The target is a putative excisionase from Alphaproteobacteria.

Target sequence: MKALADGLGTKSMNEPYLCSVSDAAKMLGVGRTKLYDMIAKGEILSMQIGTRRLVKVASIRALIERLTGGAA

Starting nanobody binder, numbered sequentially along its chain: QVQLVESGGGLVQPGGSLRLSCAASGFSLENVLMTWVRQAPGKGPEWIAVIVSAIIIDRTDSTKGRFTISRDNAKNTLYLQMTSLKPEDTALYYCAKLDVAYGRLEEAYRGPGTQVTVSS

Structure prediction before any mutation:
């Protein structure tokens, strides 16, 4: 499920808990193979729900926060 | 063909406001990492804020609360609303699409930029 991201005027939406592996890969600009490697290394967190593997969106946020600011 | 084209820069007095636009073609902005970067004379590039989907991360303390990143998916356009402008905000401002590579964020695409000059 996609959330509307309007950074200032309409910040009324909740960040979803989970997204597809495809959506996570697109968000990070990586291929699916690289995303699965990141999951295996614990850089991105996922869970299995039924037959689907879904990515924890909070782990995507944490990764981006670390890569933009953590090394300063 | 991927293209990013910024507009909205110019000369403005201290305390003024500007809205920068970054029109994207060749890809959708909706679910990709995007940023505004400024390049001031004699300084390295400075990432102002990052947006992807519903995630917004403000990066630079000196612009926090004064500058706001946003996206209009229907127009496939990224915005930077700047208020309370100061002379130290003078820089070339460009937008960029980011990819994660080698444990870092890399600019996959960037525009030529739009100049913002804040001067009396």
């Amino acid at each position: 499920m996609k959330a509307l991201a309007d950074g200032l005027g309409t910040k009324s939406m909740n960040e979803p808990y989970l997204c597809s592996v495809s959506d996570a890969a697109k968000m990070l600009g990586v291929g699916r193979t690289k995303l699965y490697d990141m999951i295996a290394k614990g850089e991105i967190l996922s869970m299995q729900i039924g037959t689907r593997r879904l990515v924890k969106v909070a782990s995507i946020r944490a990764l981006i926060e670390r890569l933009t600011g953590g090394a300063a | 063909q991927v293209q990013l084209v910024e507009s909205g820069g110019g000369l403005v007095q201290p305390g003024g406001s500007l809205r920068l636009s970054c029109a994207a073609s060749g890809f959708s902005l909706e679910n990709v990492l995007m940023t505004w970067v400024r390049q001031a004379p004699g300084k390295g590039p400075e990432w102002i804020a990052v947006i992807v989907s519903a995630i917004i991360i403000d990066r630079t303390d000196s612009t926090k609360g004064r500058f706001t990143i946003s996206r209009d998916n229907a127009k496939n356009t990224l915005y930077l609303q700047m208020t309370s402008l100061k002379p130290e905000d003078t820089a070339l401002y460009y937008c960029a699409k980011l990819d994660v590579a080698y444990g870092r964020l890399e600019e996959a695409y960037r525009g030529p930029g739009t100049q913002v000059t804040v001067s009396s």

Every structure described here, and every gain or loss in binding, is a computational estimate rather than a measurement.

## Round 1: R59L, V100F, R104I

The binder is modified through R59L, V100F and R104I, and its predicted affinity falls sharply. In the starting design, R59 hydrogen-bonds to the backbone of target T68, V100 rests against target L28 and L67, and R104 only grazes L67. The mutant cannot be placed reliably, so its contacts offer no explanation. The starting design remains the incumbent, the design on which the next mutations are made.

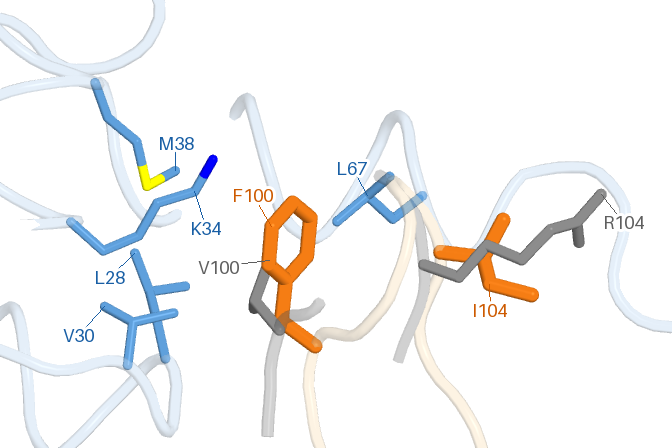
V100F and R104I near target L28, V30, K34, M38 and L67, with old side chains gray, new ones orange and target residues blue. In every panel, a dashed line is a polar contact in that particular model; some don't hold up in repeat predictions, and the text doesn't count them.

## Round 2: D99N, Y102D

The complex bearing D99N and Y102D is likely tighter than the incumbent's. In CDR3, residue 99 lies against target G29 before and after, while neither residue at 102 makes a lasting contact. The contacts therefore leave the gain unexplained, and neither mutation can claim it alone. Both are carried forward.

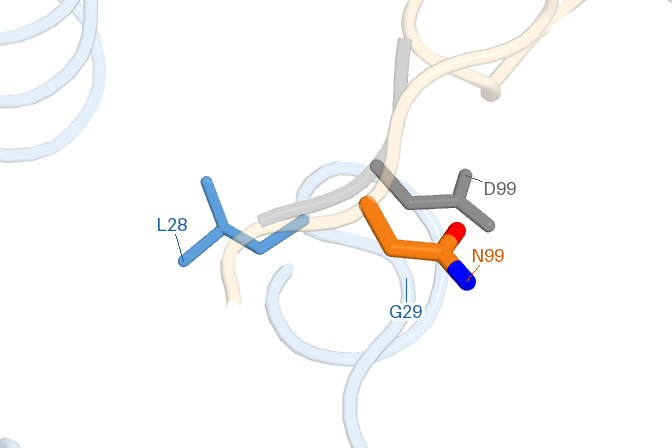
D99N beside target L28 and G29.

## Round 3: N31Y, A54N, N99G

Once N31Y, A54N and N99G are introduced, the nanobody is predicted to become a much weaker binder. Residue 31 in CDR1 loses its backbone hydrogen bond with target M27, residue 99 retreats from target G29, and both residue 54 and the unchanged I55 loosen their hold on target E15. Weakened contact across all three loops plausibly accounts for the loss.

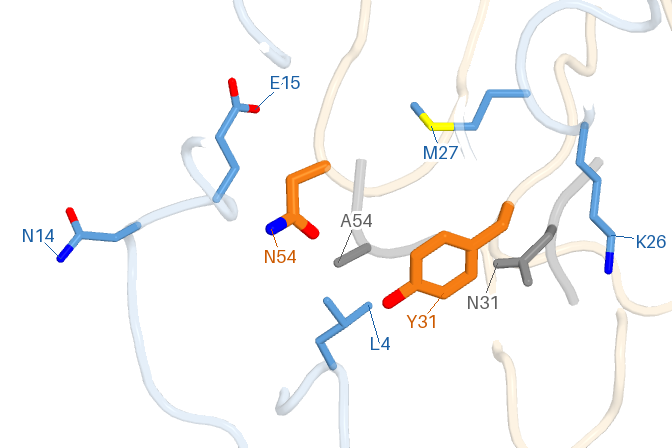
N31Y and A54N with target N14, E15, K26 and M27.

## Round 4: N31Y, V32N, N99G

Relative to the incumbent, the combination of N31Y, V32N and N99G is likely very detrimental to binding. Y31 leans on target K26 and M27 but again lacks the backbone hydrogen bond. The polar N32 only skims target K26, where valine sits snugly, and G99, having no side chain, scarcely reaches target G29. The aromatic contact apparently cannot offset these losses.

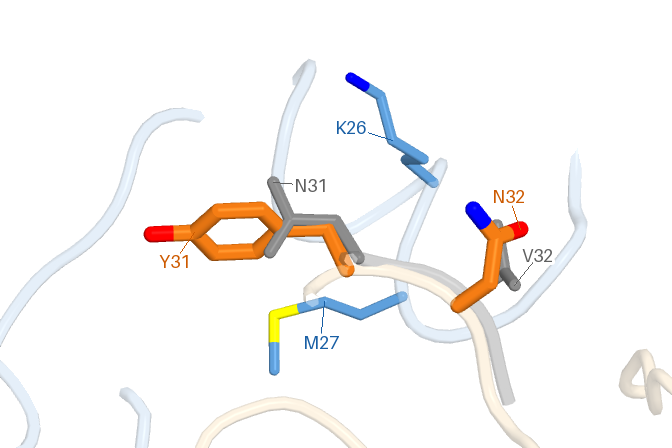
N31Y and V32N beside target K26 and M27.

## Round 5: N31S, I57N, N99R

With N31S, I57N and N99R, the binder is expected to bind far less tightly. S31 touches target K26 but loses the backbone bond with M27, while R99 still meets target G29. N57 in CDR2 keeps its neighbours, target I64 and E65, yet sets a polar amide against the hydrocarbon of I64. That mismatch and the missing bond are both plausible costs.

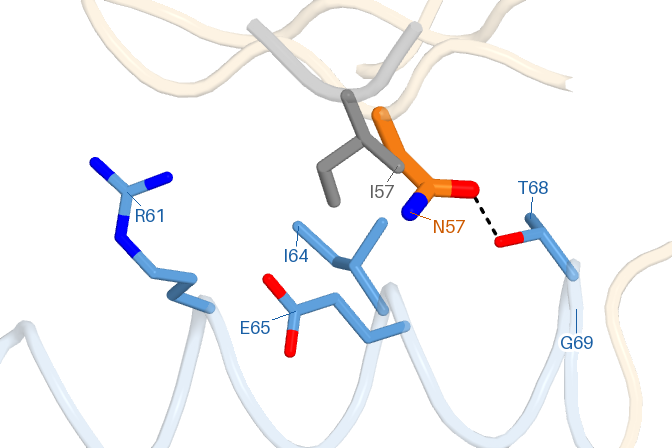
I57N with target R61, I64, E65 and T68.

## Round 6: S53L, I57V, N99P

The mutations are S53L, I57V and N99P, and computed affinity drops steeply. In the incumbent, S53 just brushes target M27, I57 covers target I64 and E65, and N99 meets target G29. Proline could distort the backbone next to binder V100, which hydrogen-bonds to target L28, but without a dependable model of the complex this is conjecture.

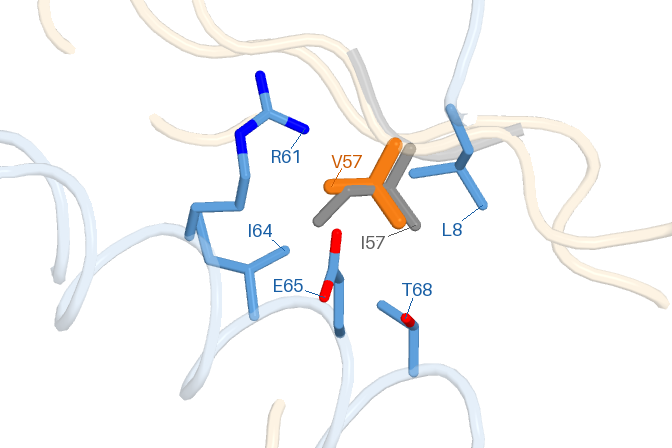
I57V with target R61, I64, E65 and T68.

## Round 7: I56D, R104I

The binder bearing I56D and R104I likely forms a much looser complex than the incumbent. D56 gains a hydrogen bond from its backbone to target R61, and residue 104 stays at the fringe of target L67, so the contacts do not explain the decline. Both mutations make the binder more negative, which may contribute.

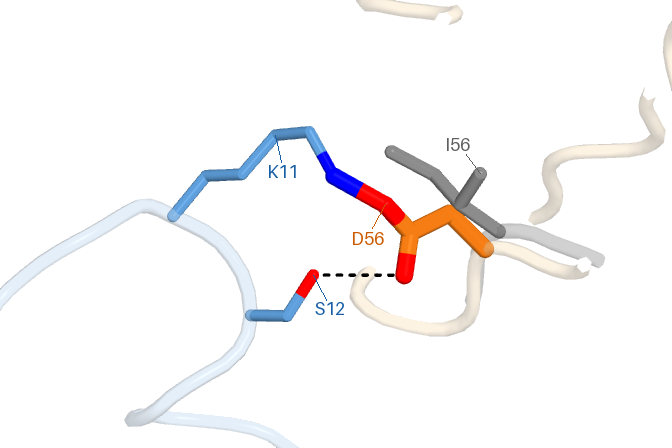
I56D near target K11 and S12.

## Round 8: V100A

Once V100A is introduced, modelled binding weakens. Alanine preserves the backbone hydrogen bond and the contact with target L28, but is too short to reach target L67. Elsewhere, binder A54 leaves target E15, and binder D102 gains a salt bridge with target K34. This lone mutation suggests that valine matters because it spans two target leucines.

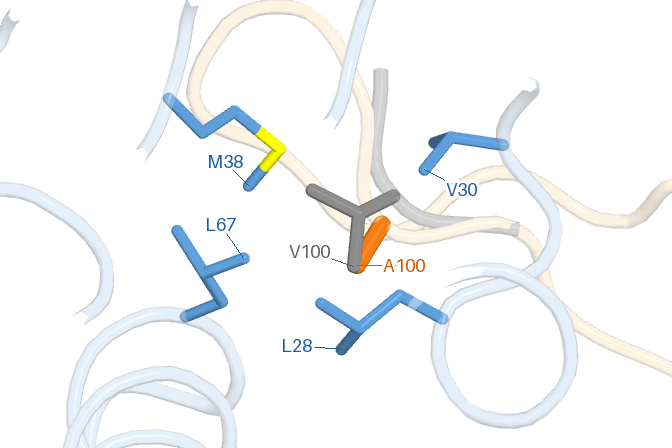
V100A among target L28, V30, M38 and L67.

## Round 9: I57E, D58Y

Together, I57E and D58Y are likely highly detrimental to binding. E57 gives up isoleucine's contacts with target I64 and E65, perhaps because a carboxylate suits neither a nonpolar nor an acidic neighbour. Y58 finds a new contact with target T68, but the binder shifts, and its A54, I55 and R59 lose their packing against target E15, R61 and T68, respectively.

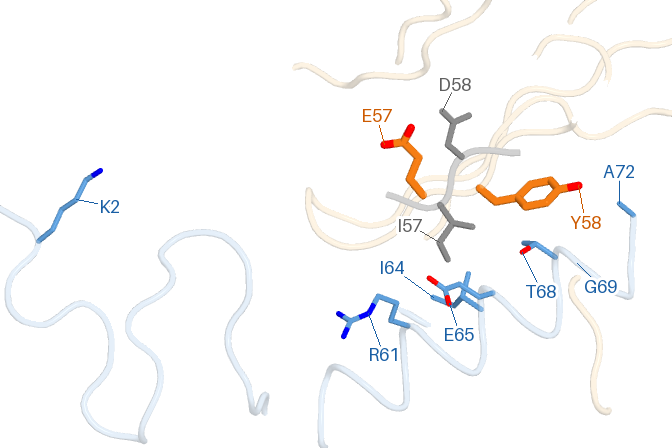
I57E and D58Y with target R61, I64, E65 and T68.

## Round 10: R59K, N99H, V100M

With R59K, N99H and V100M, the binder is expected to bind less tightly. K59 hydrogen-bonds to target T68, though no longer to its backbone, and H99 leaves target G29. The longer M100 keeps its backbone bond and its contact with target L67, but lies against target M38 in place of L28. Binder V32 and A54 also lose contacts, so the cost may be spread widely.

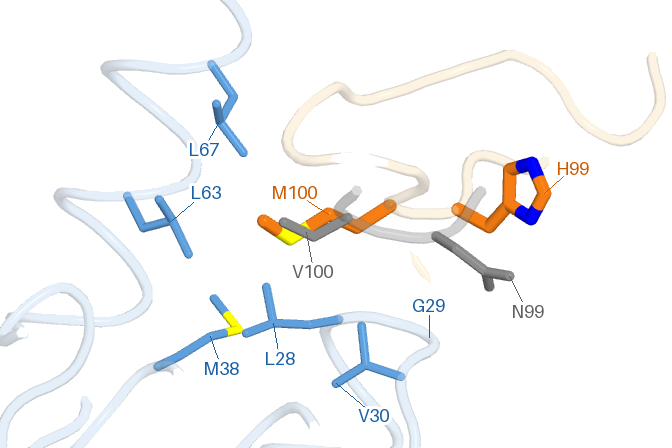
V100M and N99H with target L28, G29, M38 and L67.

## Round 11: A54P

The binder is altered through A54P alone, and its predicted affinity falls. Where alanine meets only target E15, proline also reaches M1, N14 and P16. However, the adjacent binder residue I55 loses E15. The rigid ring may hold CDR2 in a less suitable shape, a cost that extra contacts need not repay.

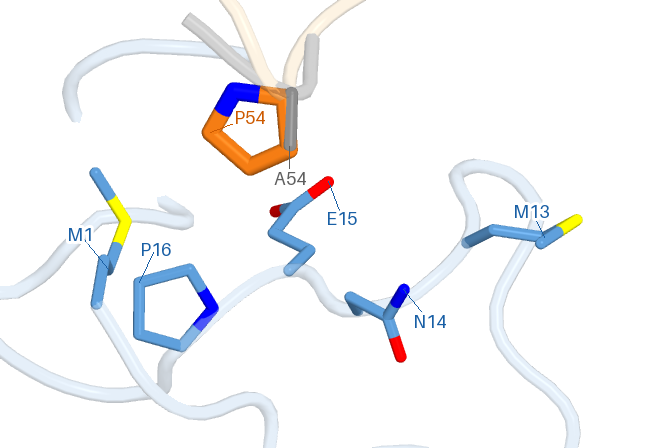
A54P near target M1, N14, E15 and P16.

## Round 12: N31F, L33I

The complex carrying N31F and L33I is likely far looser than the incumbent's. I33 adds target M27 and L28 to the existing contact with I64. F31 settles against target K26, which binder V32 no longer holds, and the backbone bond with M27 disappears. That loss recalls rounds 3 to 5, although position 31 is not isolated in any of them.

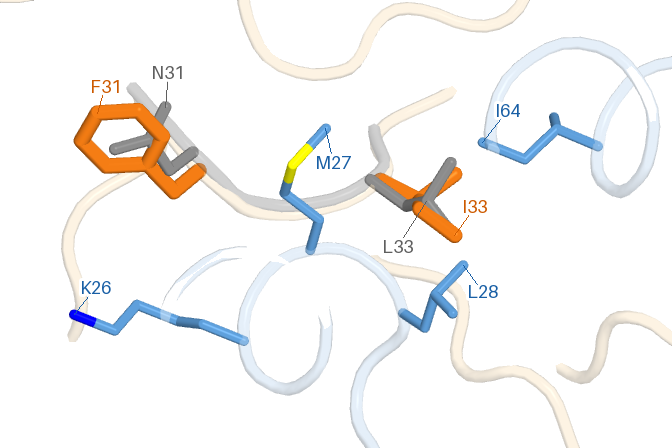
L33I and N31F with target K26, M27, L28 and I64.

## Round 13: I56N, R59Y

Once I56N and R59Y are introduced, the design is predicted to be a far weaker binder. I56 has only a glancing contact with target R61 to lose, whereas R59 lies along target T68 and bonds to its backbone. A stiff tyrosine may be unable to copy arginine's reach, but no trustworthy bound structure emerges to confirm this.

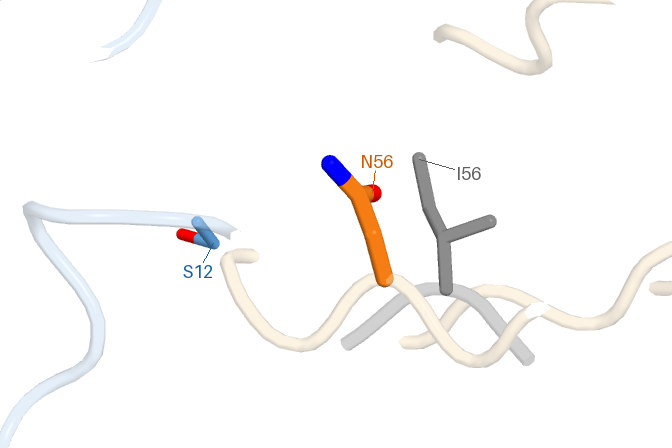
I56N near target S12.

## Round 14: L105I

Relative to the incumbent, L105I is likely beneficial for binding. Isoleucine, branched nearer the backbone, keeps leucine's contact with target L67 and adds T68. The binder also shifts, bringing its framework residues P45 and W47 against the target's terminal A72, with a backbone hydrogen bond from P45. The gain may come from the local fit, this broader footprint, or both. L105I joins D99N and Y102D in the incumbent.

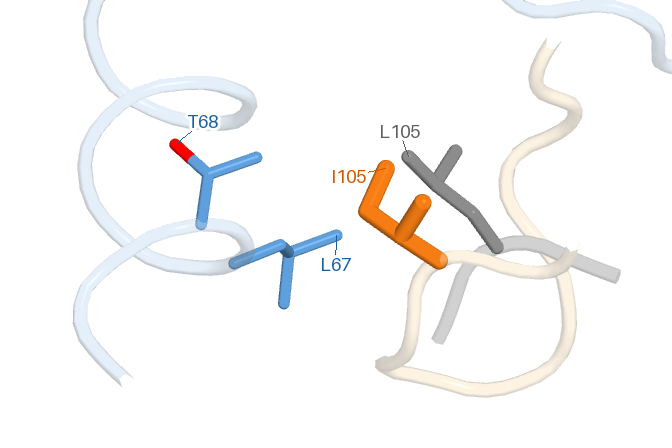
L105I beside target L67 and T68.

## Round 15: D58W, L98V, V100I

With D58W, L98V and V100I, binding is expected to be much weaker. In the incumbent, D58 has no stable partner on the target and L98 hardly meets target L28, whereas V100 engages both L28 and L67. Added bulk at 58 or 100 might disturb the fit, but the modelled complex is too uncertain to identify a cause.

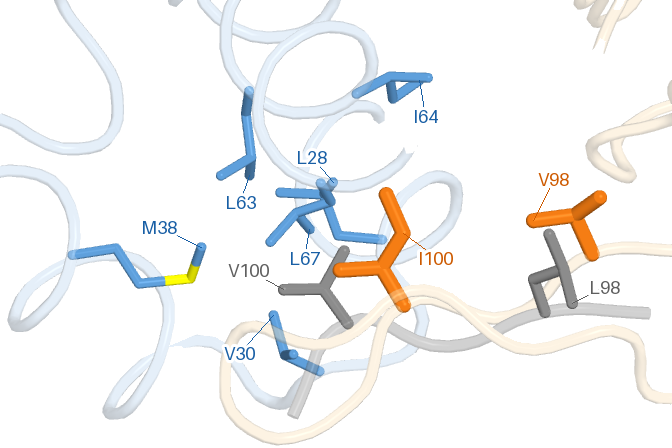
V100I and L98V among target L28, V30, M38, L63, I64 and L67.

## Round 16: N31H, I57L, I105L

The binder receives N31H, I57L and the reversion I105L, and its computed affinity falls. All three positions keep their partners, and H31 even forms the backbone bond with target M27, which the present incumbent lacks. The losses lie elsewhere: binder P45 and I56 lose hydrogen bonds to target A72 and R61, and binder D102 loses a salt bridge to target K34. Undoing round 14 probably contributes.

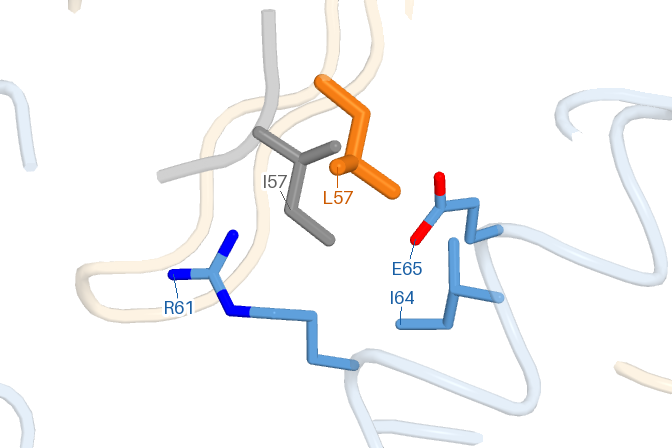
I57L with target R61, I64 and E65.

## Round 17: V50I, S53G, E107I

The complex formed with V50I, S53G and E107I is likely tighter than the incumbent's. The extra carbon of I50 turns a marginal contact with target T68 into close packing. G53 gives up a faint contact with target M27, and residue 107 has no steady partner in either form. I50 offers the most visible explanation, though its effect is not isolated. All three mutations are kept.

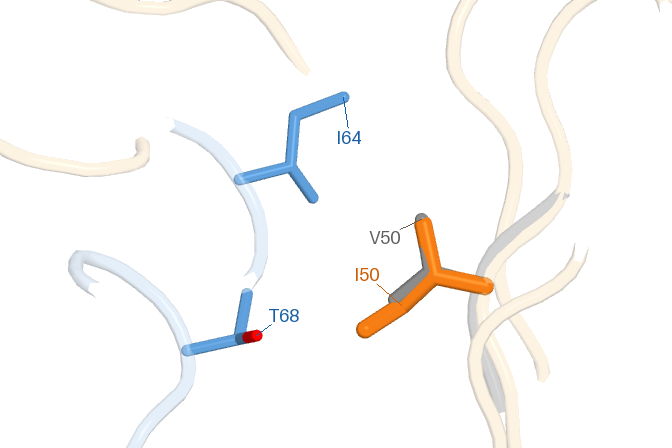
V50I beside target I64 and T68.

## Round 18: L33F, I55F, I56L

Once L33F, I55F and I56L are introduced, predicted binding weakens greatly. In the incumbent, L33 abuts target I64, I55 nestles among target E15, V57, I60 and R61, and the backbone of I56 bonds to R61. Two aromatic rings may overcrowd these sites, although the mutant has no reliable placement to show it. The incumbent stands.

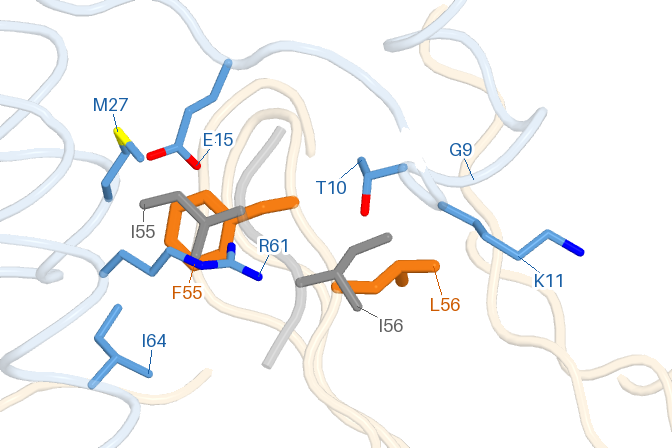
I55F and I56L with target E15, M27, R61 and I64.

## What the target wants

The best design comes from round 17. It carries V50I, S53G, D99N, Y102D, L105I and E107I, has a confidently modelled interface, and is predicted to bind far better than the starting nanobody.

Final sequence: QVQLVESGGGLVQPGGSLRLSCAASGFSLENVLMTWVRQAPGKGPEWIAIIVGAIIIDRTDSTKGRFTISRDNAKNTLYLQMTSLKPEDTALYYCAKLNVADGRIEIAYRGPGTQVTVSS

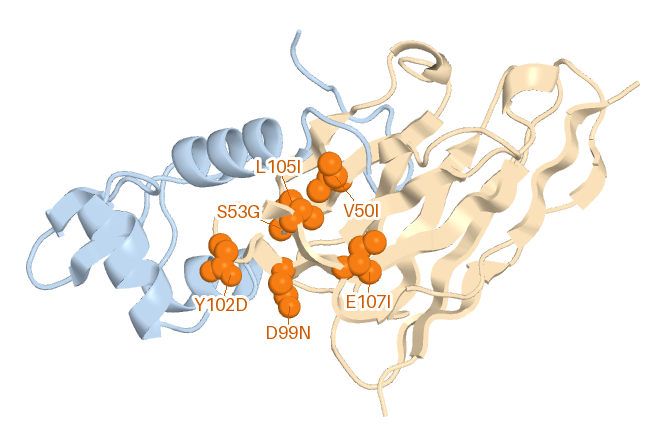
The final complex, with the target pale blue, the binder pale orange and side chains that differ from the start as orange spheres.

The predictions favor medium-sized aliphatic side chains along the target helix from V57 to T68. Binder L33, I50, I55, I57, V100 and I105 supply them. Single mutations give the clearest evidence: valine is preferred to alanine at 100, where it bridges target L28 and L67, and isoleucine to leucine at 105. Framework V37, P45 and W47 extend this surface to the target's tail.

Hydrogen bonds surround that nonpolar core. The favored design pairs the backbones of binder N31, V100 and P45 with those of target M27, L28 and A72, and uses the long donor R59 to reach target E65 and T68. It also keeps V32 against target K26, a small A54 by target E15 and a neutral N99 by target G29.

The predictions disfavor proline at binder position 54. With less certainty, because these mutations come in groups, they also disfavor polar or acidic residues at 57, glycine or proline at 99, replacements for N31 or R59, and aromatic bulk at 33, 55 or 100.